# Redesigning a nanobody against an L-rhamnose-binding lectin

The target is the L-rhamnose-binding lectin CSL2-like isoform X2 from Eupercaria, numbered sequentially along the chain shown: MLHFRLITTLFLTATCSLMTAVVSTERVVTCDNRFNIHRLSCDIGVISVQAALYGRADNVTCSEGRPAEQLQNTQCSQDGTKDILKERCDGKKMCELNMQLVRTSEPCFHTYKYLETNYTCFPAS

The starting binder is a nanobody, also numbered sequentially rather than by an antibody scheme: QVQLVESGGGLVQAGGSLRLSCAASGSVYRILVGGWYRQAPGKQRELVAAIDSYGEIEYADSVKGRFTLSRDNAKNTVYLQMNSLKPEDTAVYYCNVVADEIYWGQGTQVTVSS

Every structure and every outcome below is computed by a structure prediction model, and none has been tested at the bench.

## E58K

The first step changes one residue in CDR2, E58K, and is predicted to improve binding, so K58 joins the template, the best design so far. In the starting design, E58 hydrogen-bonds to the target's N33 and packs against the target's F35. K58 gives up the hydrogen bond and keeps the F35 contact, perhaps through the long greasy part of its side chain. Nearby, the binder's Y54 starts to pack on the target's R34, while D52 stops packing there but keeps its salt bridge. These contacts don't account for the gain.

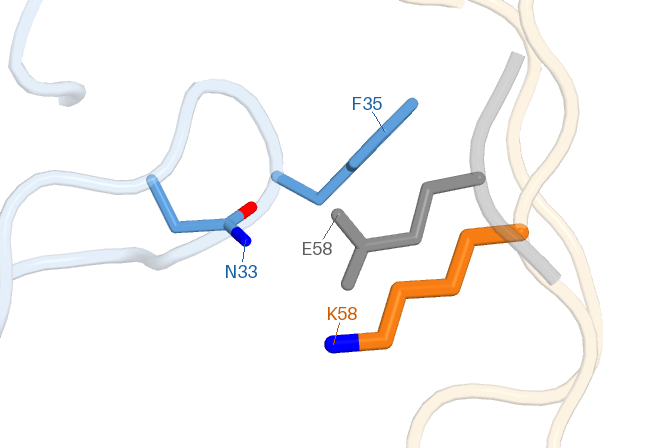
Close-up of E58K, with the old side chain in gray, the new one in orange, and the target's N33 and F35 in blue. These views use one predicted model apiece and draw its polar contacts as dashes; the text counts only contacts that most of the models share.

## D52R and Y54R

This step makes two changes in CDR2, D52R and Y54R, and predicted binding is weaker; the template stays as it was. D52 forms a salt bridge with the target's R34 and also touches F35. R52 still lies against both residues, but now brings a positive charge close to another one, a likely source of repulsion. R54 loses the tyrosine's contact with R34 and finds no lasting partner. The binder's E56 picks up packing on F35, which doesn't make up the difference. The two changes can't be judged separately.

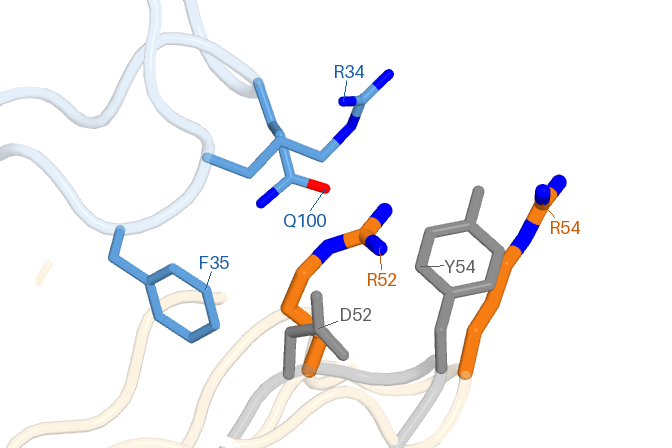
Close-up of D52R and Y54R beside the target's R34, F35 and Q100.

## L32F

Here a single CDR1 residue changes, L32F, and the design is much less likely to bind, by the model. The template keeps L32, which packs on the target's Q100. With F32 the model no longer settles on a reliable placement of the binder, so there are no new contacts to interpret. The phenylalanine ring is bulkier than leucine, and the space beside Q100 may not accommodate it.

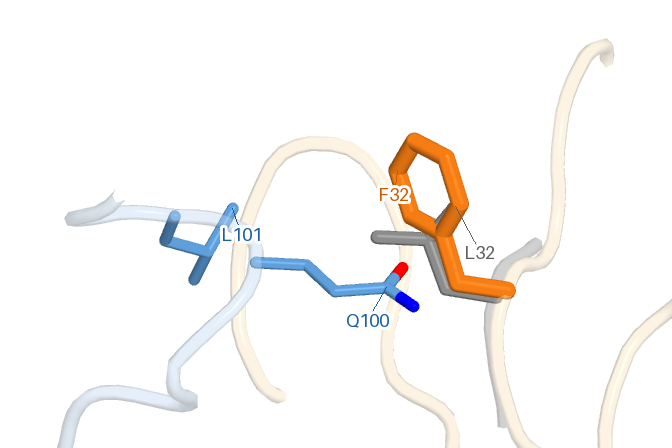
Close-up of L32F next to the target's Q100 and L101.

## D52A and I102V

One change falls in CDR2, D52A, and one in CDR3, I102V. Together they are predicted to improve binding, and both carry forward. On paper this is a surprise: A52 loses the salt bridge to the target's R34, though it still packs on R34 and F35. V102 keeps the target's E96 and L97 but gives up I37 and N98, and the binder's Y54 lets go of R34. Fewer contacts and a better prediction don't fit together easily, and the contacts leave the gain unexplained. Nor can it be assigned to either change.

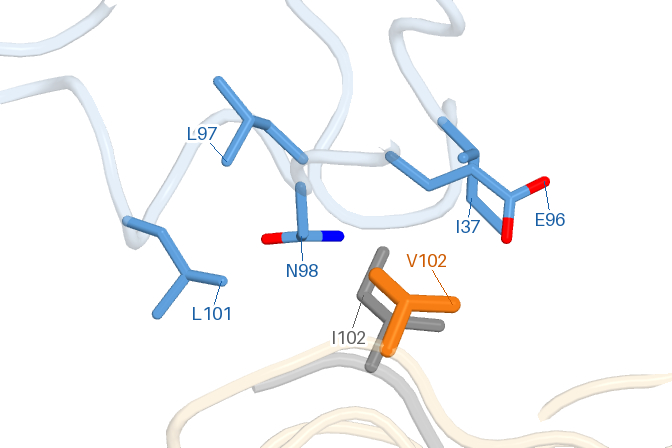
Close-up of I102V among the target's I37, E96, L97, N98 and L101.

## L32W and E56A

This step pairs a CDR1 change, L32W, with a CDR2 change, E56A, and predicted binding is far weaker. In the current template L32 still sits on the target's Q100, while E56 forms a salt bridge with the target's R34 and packs on F35. The model finds no dependable pose for the new pair. Alanine can't carry the charge that E56 offers R34, which may be part of the problem, but tryptophan arrives at the same time and the blame can't be divided. L32 and E56 stay.

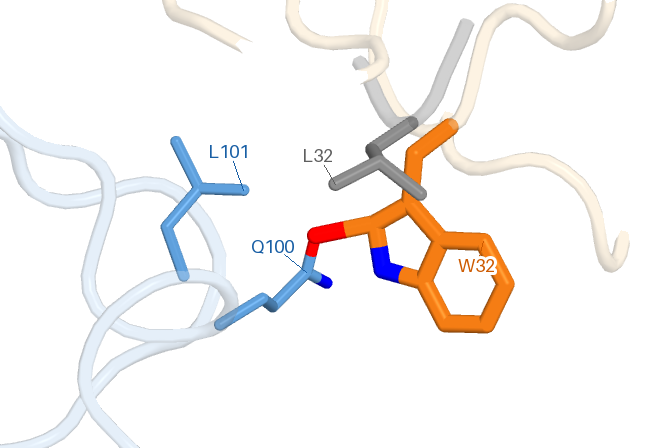
Close-up of L32W next to the target's Q100 and L101.

## K58L and V102K

With K58L in CDR2 and V102K in CDR3, the binder is much less likely to bind, by the model, and the template is unchanged. K58 packs on the target's F35, and V102 lies against E96 and L97. Neither replacement can be followed, because the predicted docking falls apart. One plausible cost is placing lysine's charge where valine had been resting against greasy L97, even with acidic E96 close by. Which change does the harm remains open.

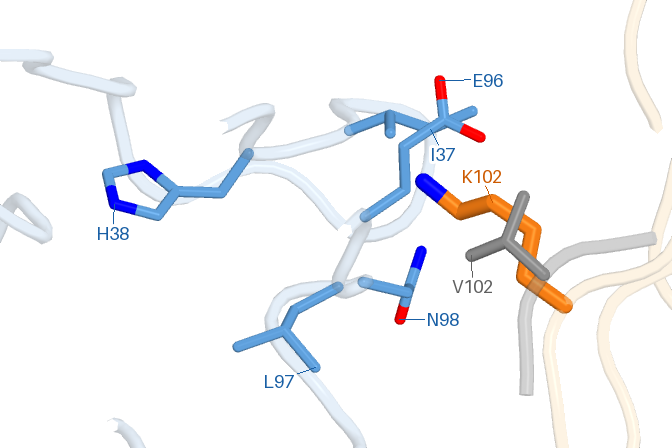
Close-up of V102K, laid onto the earlier design's pose, with the target's I37, H38, E96, L97 and N98.

## I51L and I57K

Two CDR2 residues at the edge of the contact change here, I51L and I57K, and the pair is predicted to impair binding. Both isoleucines only graze the target's F35, and so do their replacements. The one recorded loss is elsewhere: the binder's framework residue Y37 no longer packs on the target's I37. That is a small shift, and it doesn't clearly explain the weaker prediction. The template keeps both isoleucines.

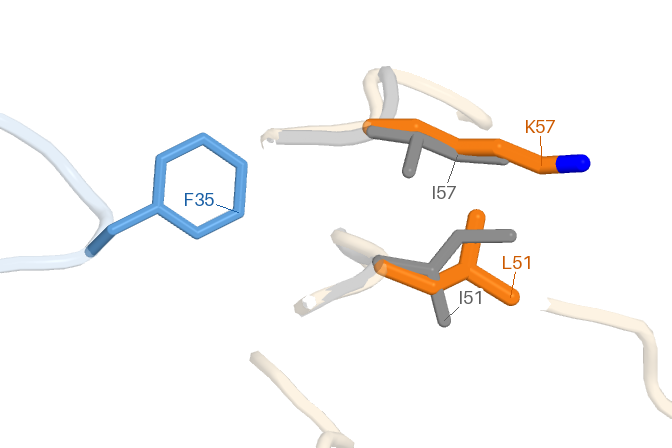
Close-up of I51L and I57K near the target's F35.

## A99G and D100S

Both changes are in CDR3, A99G and D100S, and predicted binding drops sharply. Position 99 has only a glancing contact with the target's L101, before and after. D100 hydrogen-bonds to the target's R88 through its own backbone, and S100 keeps that bond. What serine lacks is the negative charge, which may have helped beside positive R88. The binder's W104 also stops packing on the target's I37. A99 and D100 remain in the template.

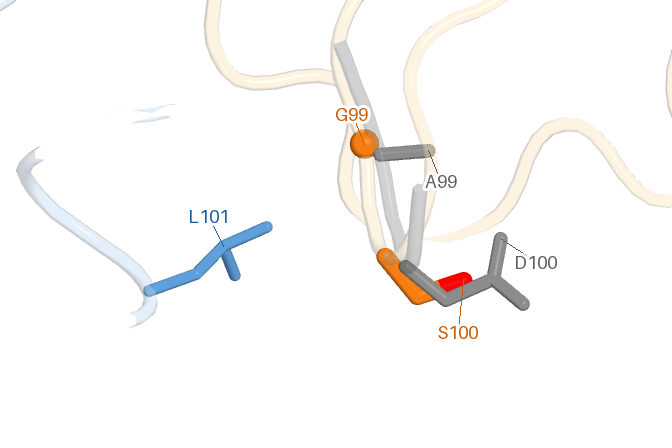
Close-up of D100S and A99G near the target's L101.

## A52L and E56D

In CDR2, A52L and E56D together make the design far less likely to bind, by the model, so neither is kept. A52 packs on the target's R34 and F35, and E56 bridges to R34 while touching F35. No trustworthy pose emerges for the variant. Aspartate has the same charge as glutamate but a shorter side chain, so it may not reach R34 as well. The larger leucine could equally be at fault.

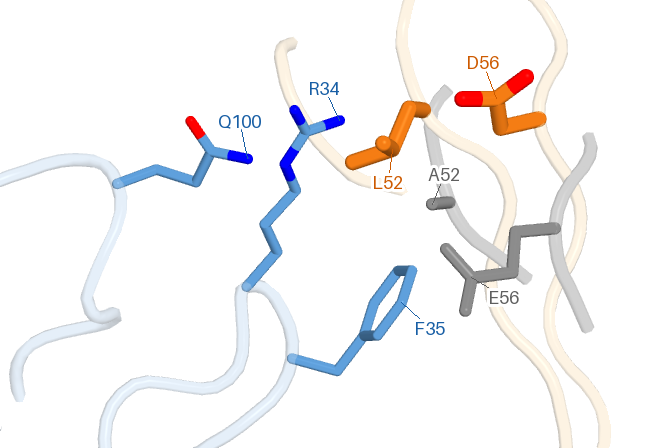
Close-up of A52L and E56D around the target's R34, F35 and Q100.

## V33L and D100L

V33L in CDR1 and D100L in CDR3 are predicted to impair binding severely, and the template stands. V33 packs on the target's F35, and D100 makes its backbone hydrogen bond to R88. The model can't place the variant with any confidence, so the fate of both contacts is unknown. Leucine at 100 removes an acid from beside R88, an unfavorable trade on charge alone, but the effect of V33L can't be separated from it.

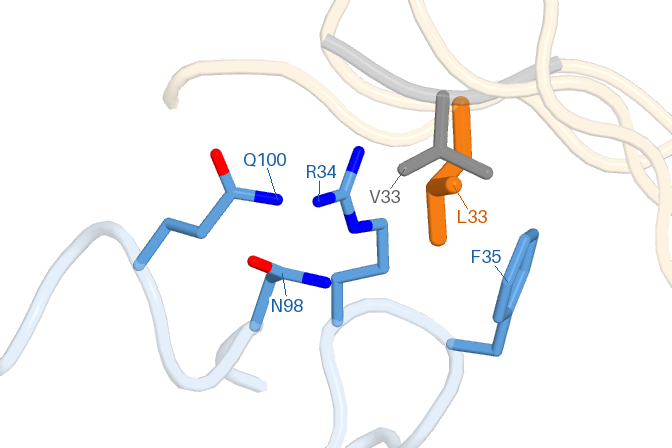
Close-up of V33L beside the target's R34, F35, N98 and Q100.

## V98F and E101D

Two more CDR3 residues change, V98F and E101D, and predicted binding is far weaker. The binder's V98 packs on the target's N98, while E101 merely brushes L101. Once again the prediction offers no pose firm enough to read. Phenylalanine is much larger than valine and may crowd this part of the interface. E101D is the milder swap, but it can't be cleared. The template keeps V98 and E101.

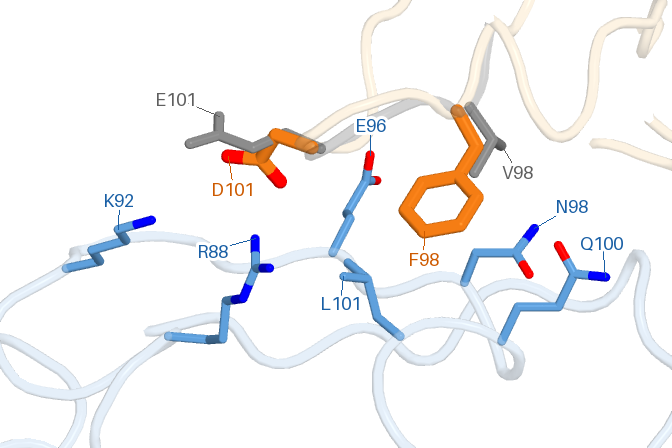
Close-up of V98F and E101D with the target's R88, K92, E96, N98, Q100 and L101.

## A52F and A99M

Two alanines grow in this step, A52F in CDR2 and A99M in CDR3, and the result is much less likely to bind, by the model. A52 packs on the target's R34 and F35; A99 only skims L101. The docked arrangement is lost, so any new contacts can't be trusted. Both replacements add considerable bulk, and either site may lack room for it. Both alanines stay.

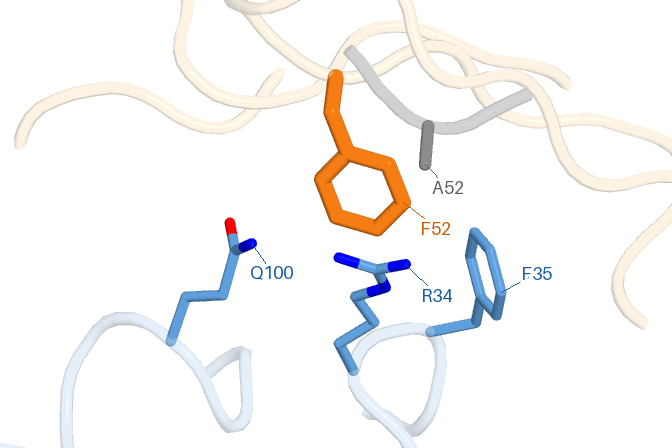
Close-up of A52F beside the target's R34, F35 and Q100.

## A52E and K58F

A52E and K58F, both in CDR2, bring a large fall in predicted binding, and the template holds. This time the pose can be read, and it looks healthy. E52 still packs on the target's R34 and F35, F58 still packs on F35, and the side chain of the binder's Y37 gains a hydrogen bond to the backbone of F35. The contacts therefore don't explain the fall. An acid near R34 sounds attractive, yet E52 shows no salt bridge with it.

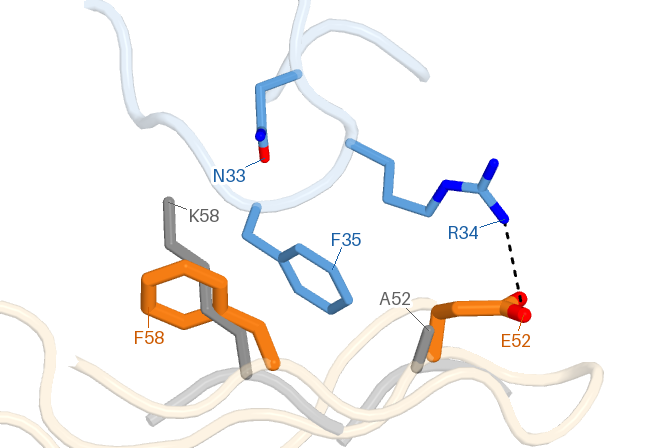
Close-up of A52E and K58F around the target's N33, R34 and F35.

## Y54D and V98I

Y54D in CDR2 and V98I in CDR3 are predicted to improve binding, and both enter the template. Y54 had no lasting contact with the target; D54 forms a salt bridge with R34. I98 keeps the valine's packing on the target's N98 and adds I37. Opposite charges at one site and a slightly larger greasy side chain at the other both make chemical sense, though the step doesn't show how much each contributes.

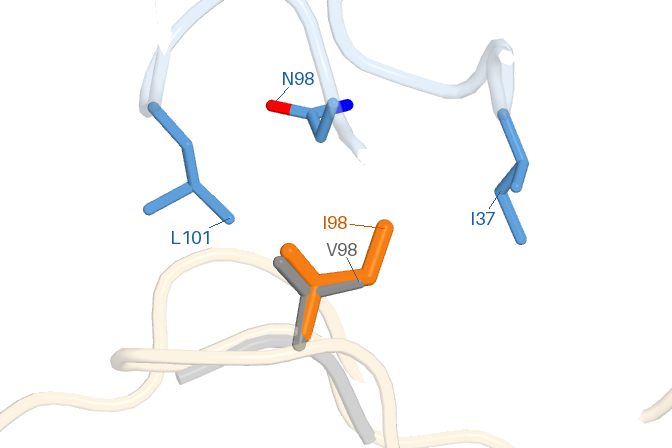
Close-up of V98I with the target's I37, N98 and L101.

## A99D and E101V

Back in CDR3, A99D and E101V leave predicted binding far weaker, and neither is adopted. D99 still only grazes the target's L101, while V101 loses E101's light touches on R88 and L101. The disturbance spreads: the binder's L32 comes off Q100, and V102 comes off L97. Moving a negative charge from 101 to 99 puts it beside greasy L101 and may weaken the attraction to R88, but the two changes can't be told apart.

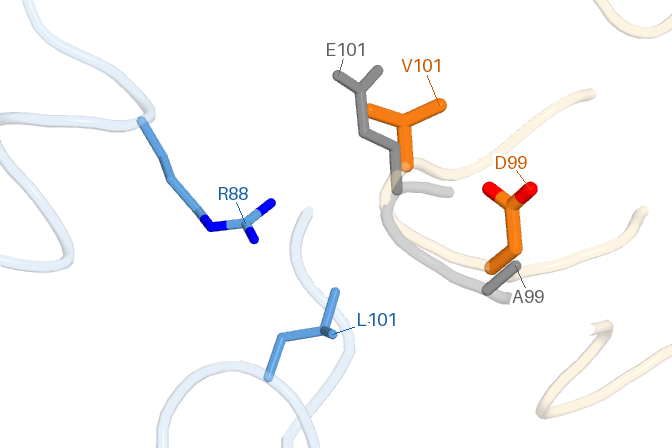
Close-up of E101V and A99D near the target's R88 and L101.

## V33N

V33N, alone in CDR1, is predicted to weaken binding, though less drastically than many of the pairs. V33 packs on the target's F35. The new asparagine keeps that contact and adds a side-chain hydrogen bond to the backbone of the target's R34, while the binder's Y37 gains one to the backbone of F35. Despite two extra hydrogen bonds, the prediction gets worse. A polar side chain may simply suit F35 less well than valine. V33 stays.

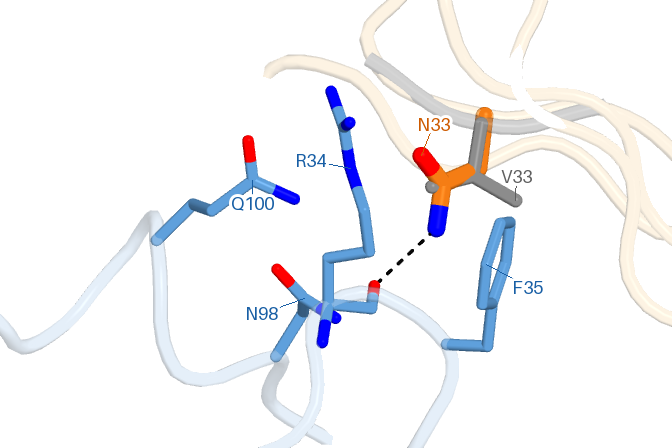
Close-up of V33N with the target's R34, F35, N98 and Q100.

## E56S and N96R

E56S in CDR2 and N96R in CDR3 make the binder much less likely to bind, by the model. E56 holds a salt bridge to the target's R34 and packs on F35, whereas N96 just reaches I37. No reliable pose survives the pair. Serine is short and uncharged, so it can't replace the bridge to R34, but the added arginine may matter too. The template keeps E56 and N96.

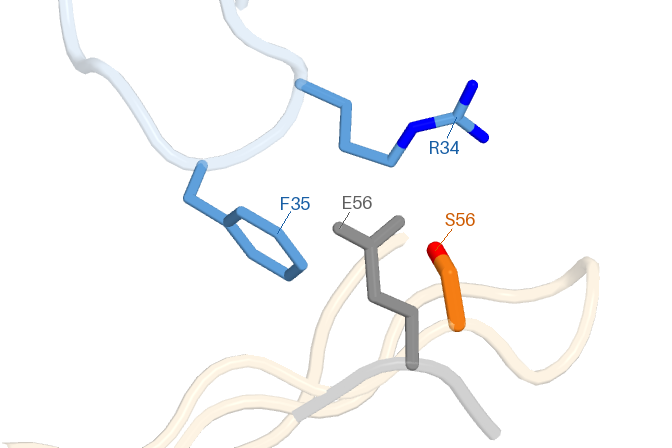
Close-up of E56S beside the target's R34 and F35.

## The final design

The best design carries E58K, D52A, I102V, Y54D and V98I, and its predicted binding is far stronger than that of the starting nanobody: QVQLVESGGGLVQAGGSLRLSCAASGSVYRILVGGWYRQAPGKQRELVAAIASDGEIKYADSVKGRFTLSRDNAKNTVYLQMNSLKPEDTAVYYCNVIADEVYWGQGTQVTVSS

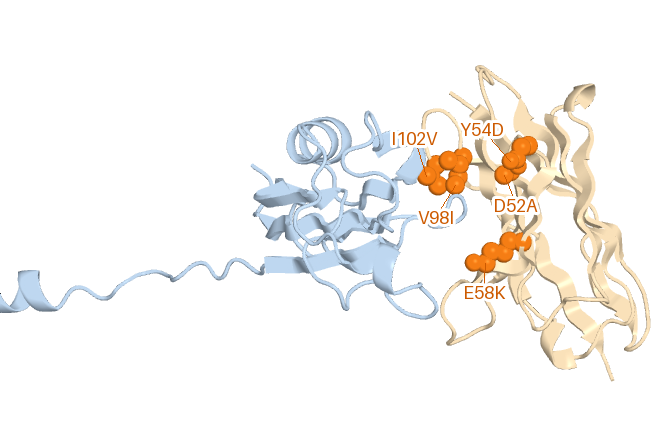
The whole final complex, with the target in pale blue, the binder in pale orange, and the side chains that differ from the start as orange spheres.

## What this target wants from a binder

The predictions favor a CDR2 that surrounds the target's R34 and F35 with acids in the right places. D54 and E56 both bridge to R34, and every replacement of E56 does badly, though always alongside another change. Position 52 is different: small, neutral alanine is in the best design, while arginine, leucine, phenylalanine and glutamate all appear in weaker ones. K58, the one gain from a single change, packs on F35; leucine and phenylalanine there come with large losses, again in pairs.

In CDR1, the model prefers a greasy V33 against F35, and asparagine alone is worse. L32 on Q100 seems to tolerate no aromatic ring: phenylalanine fails alone, and tryptophan fails in a pair.

In CDR3, medium-sized greasy side chains look best at 98 and 102, with I98 on the target's I37 and N98, and V102 on E96 and L97. Phenylalanine at 98 and lysine at 102 both belong to failed pairs. A99, D100 and E101 are best left alone, since every pair that alters them loses heavily.

The framework contributes too. Y37 and W104 pack on the target's I37, W104 hydrogen-bonds to E96, and R45 forms a salt bridge with E96 despite sitting near the like-charged R39. None of these three was varied, so their importance is inferred from contacts alone.

The broader caution is that counting contacts isn't enough. V33N adds hydrogen bonds and is predicted to bind less well, while D52A with I102V sheds contacts and is predicted to bind better.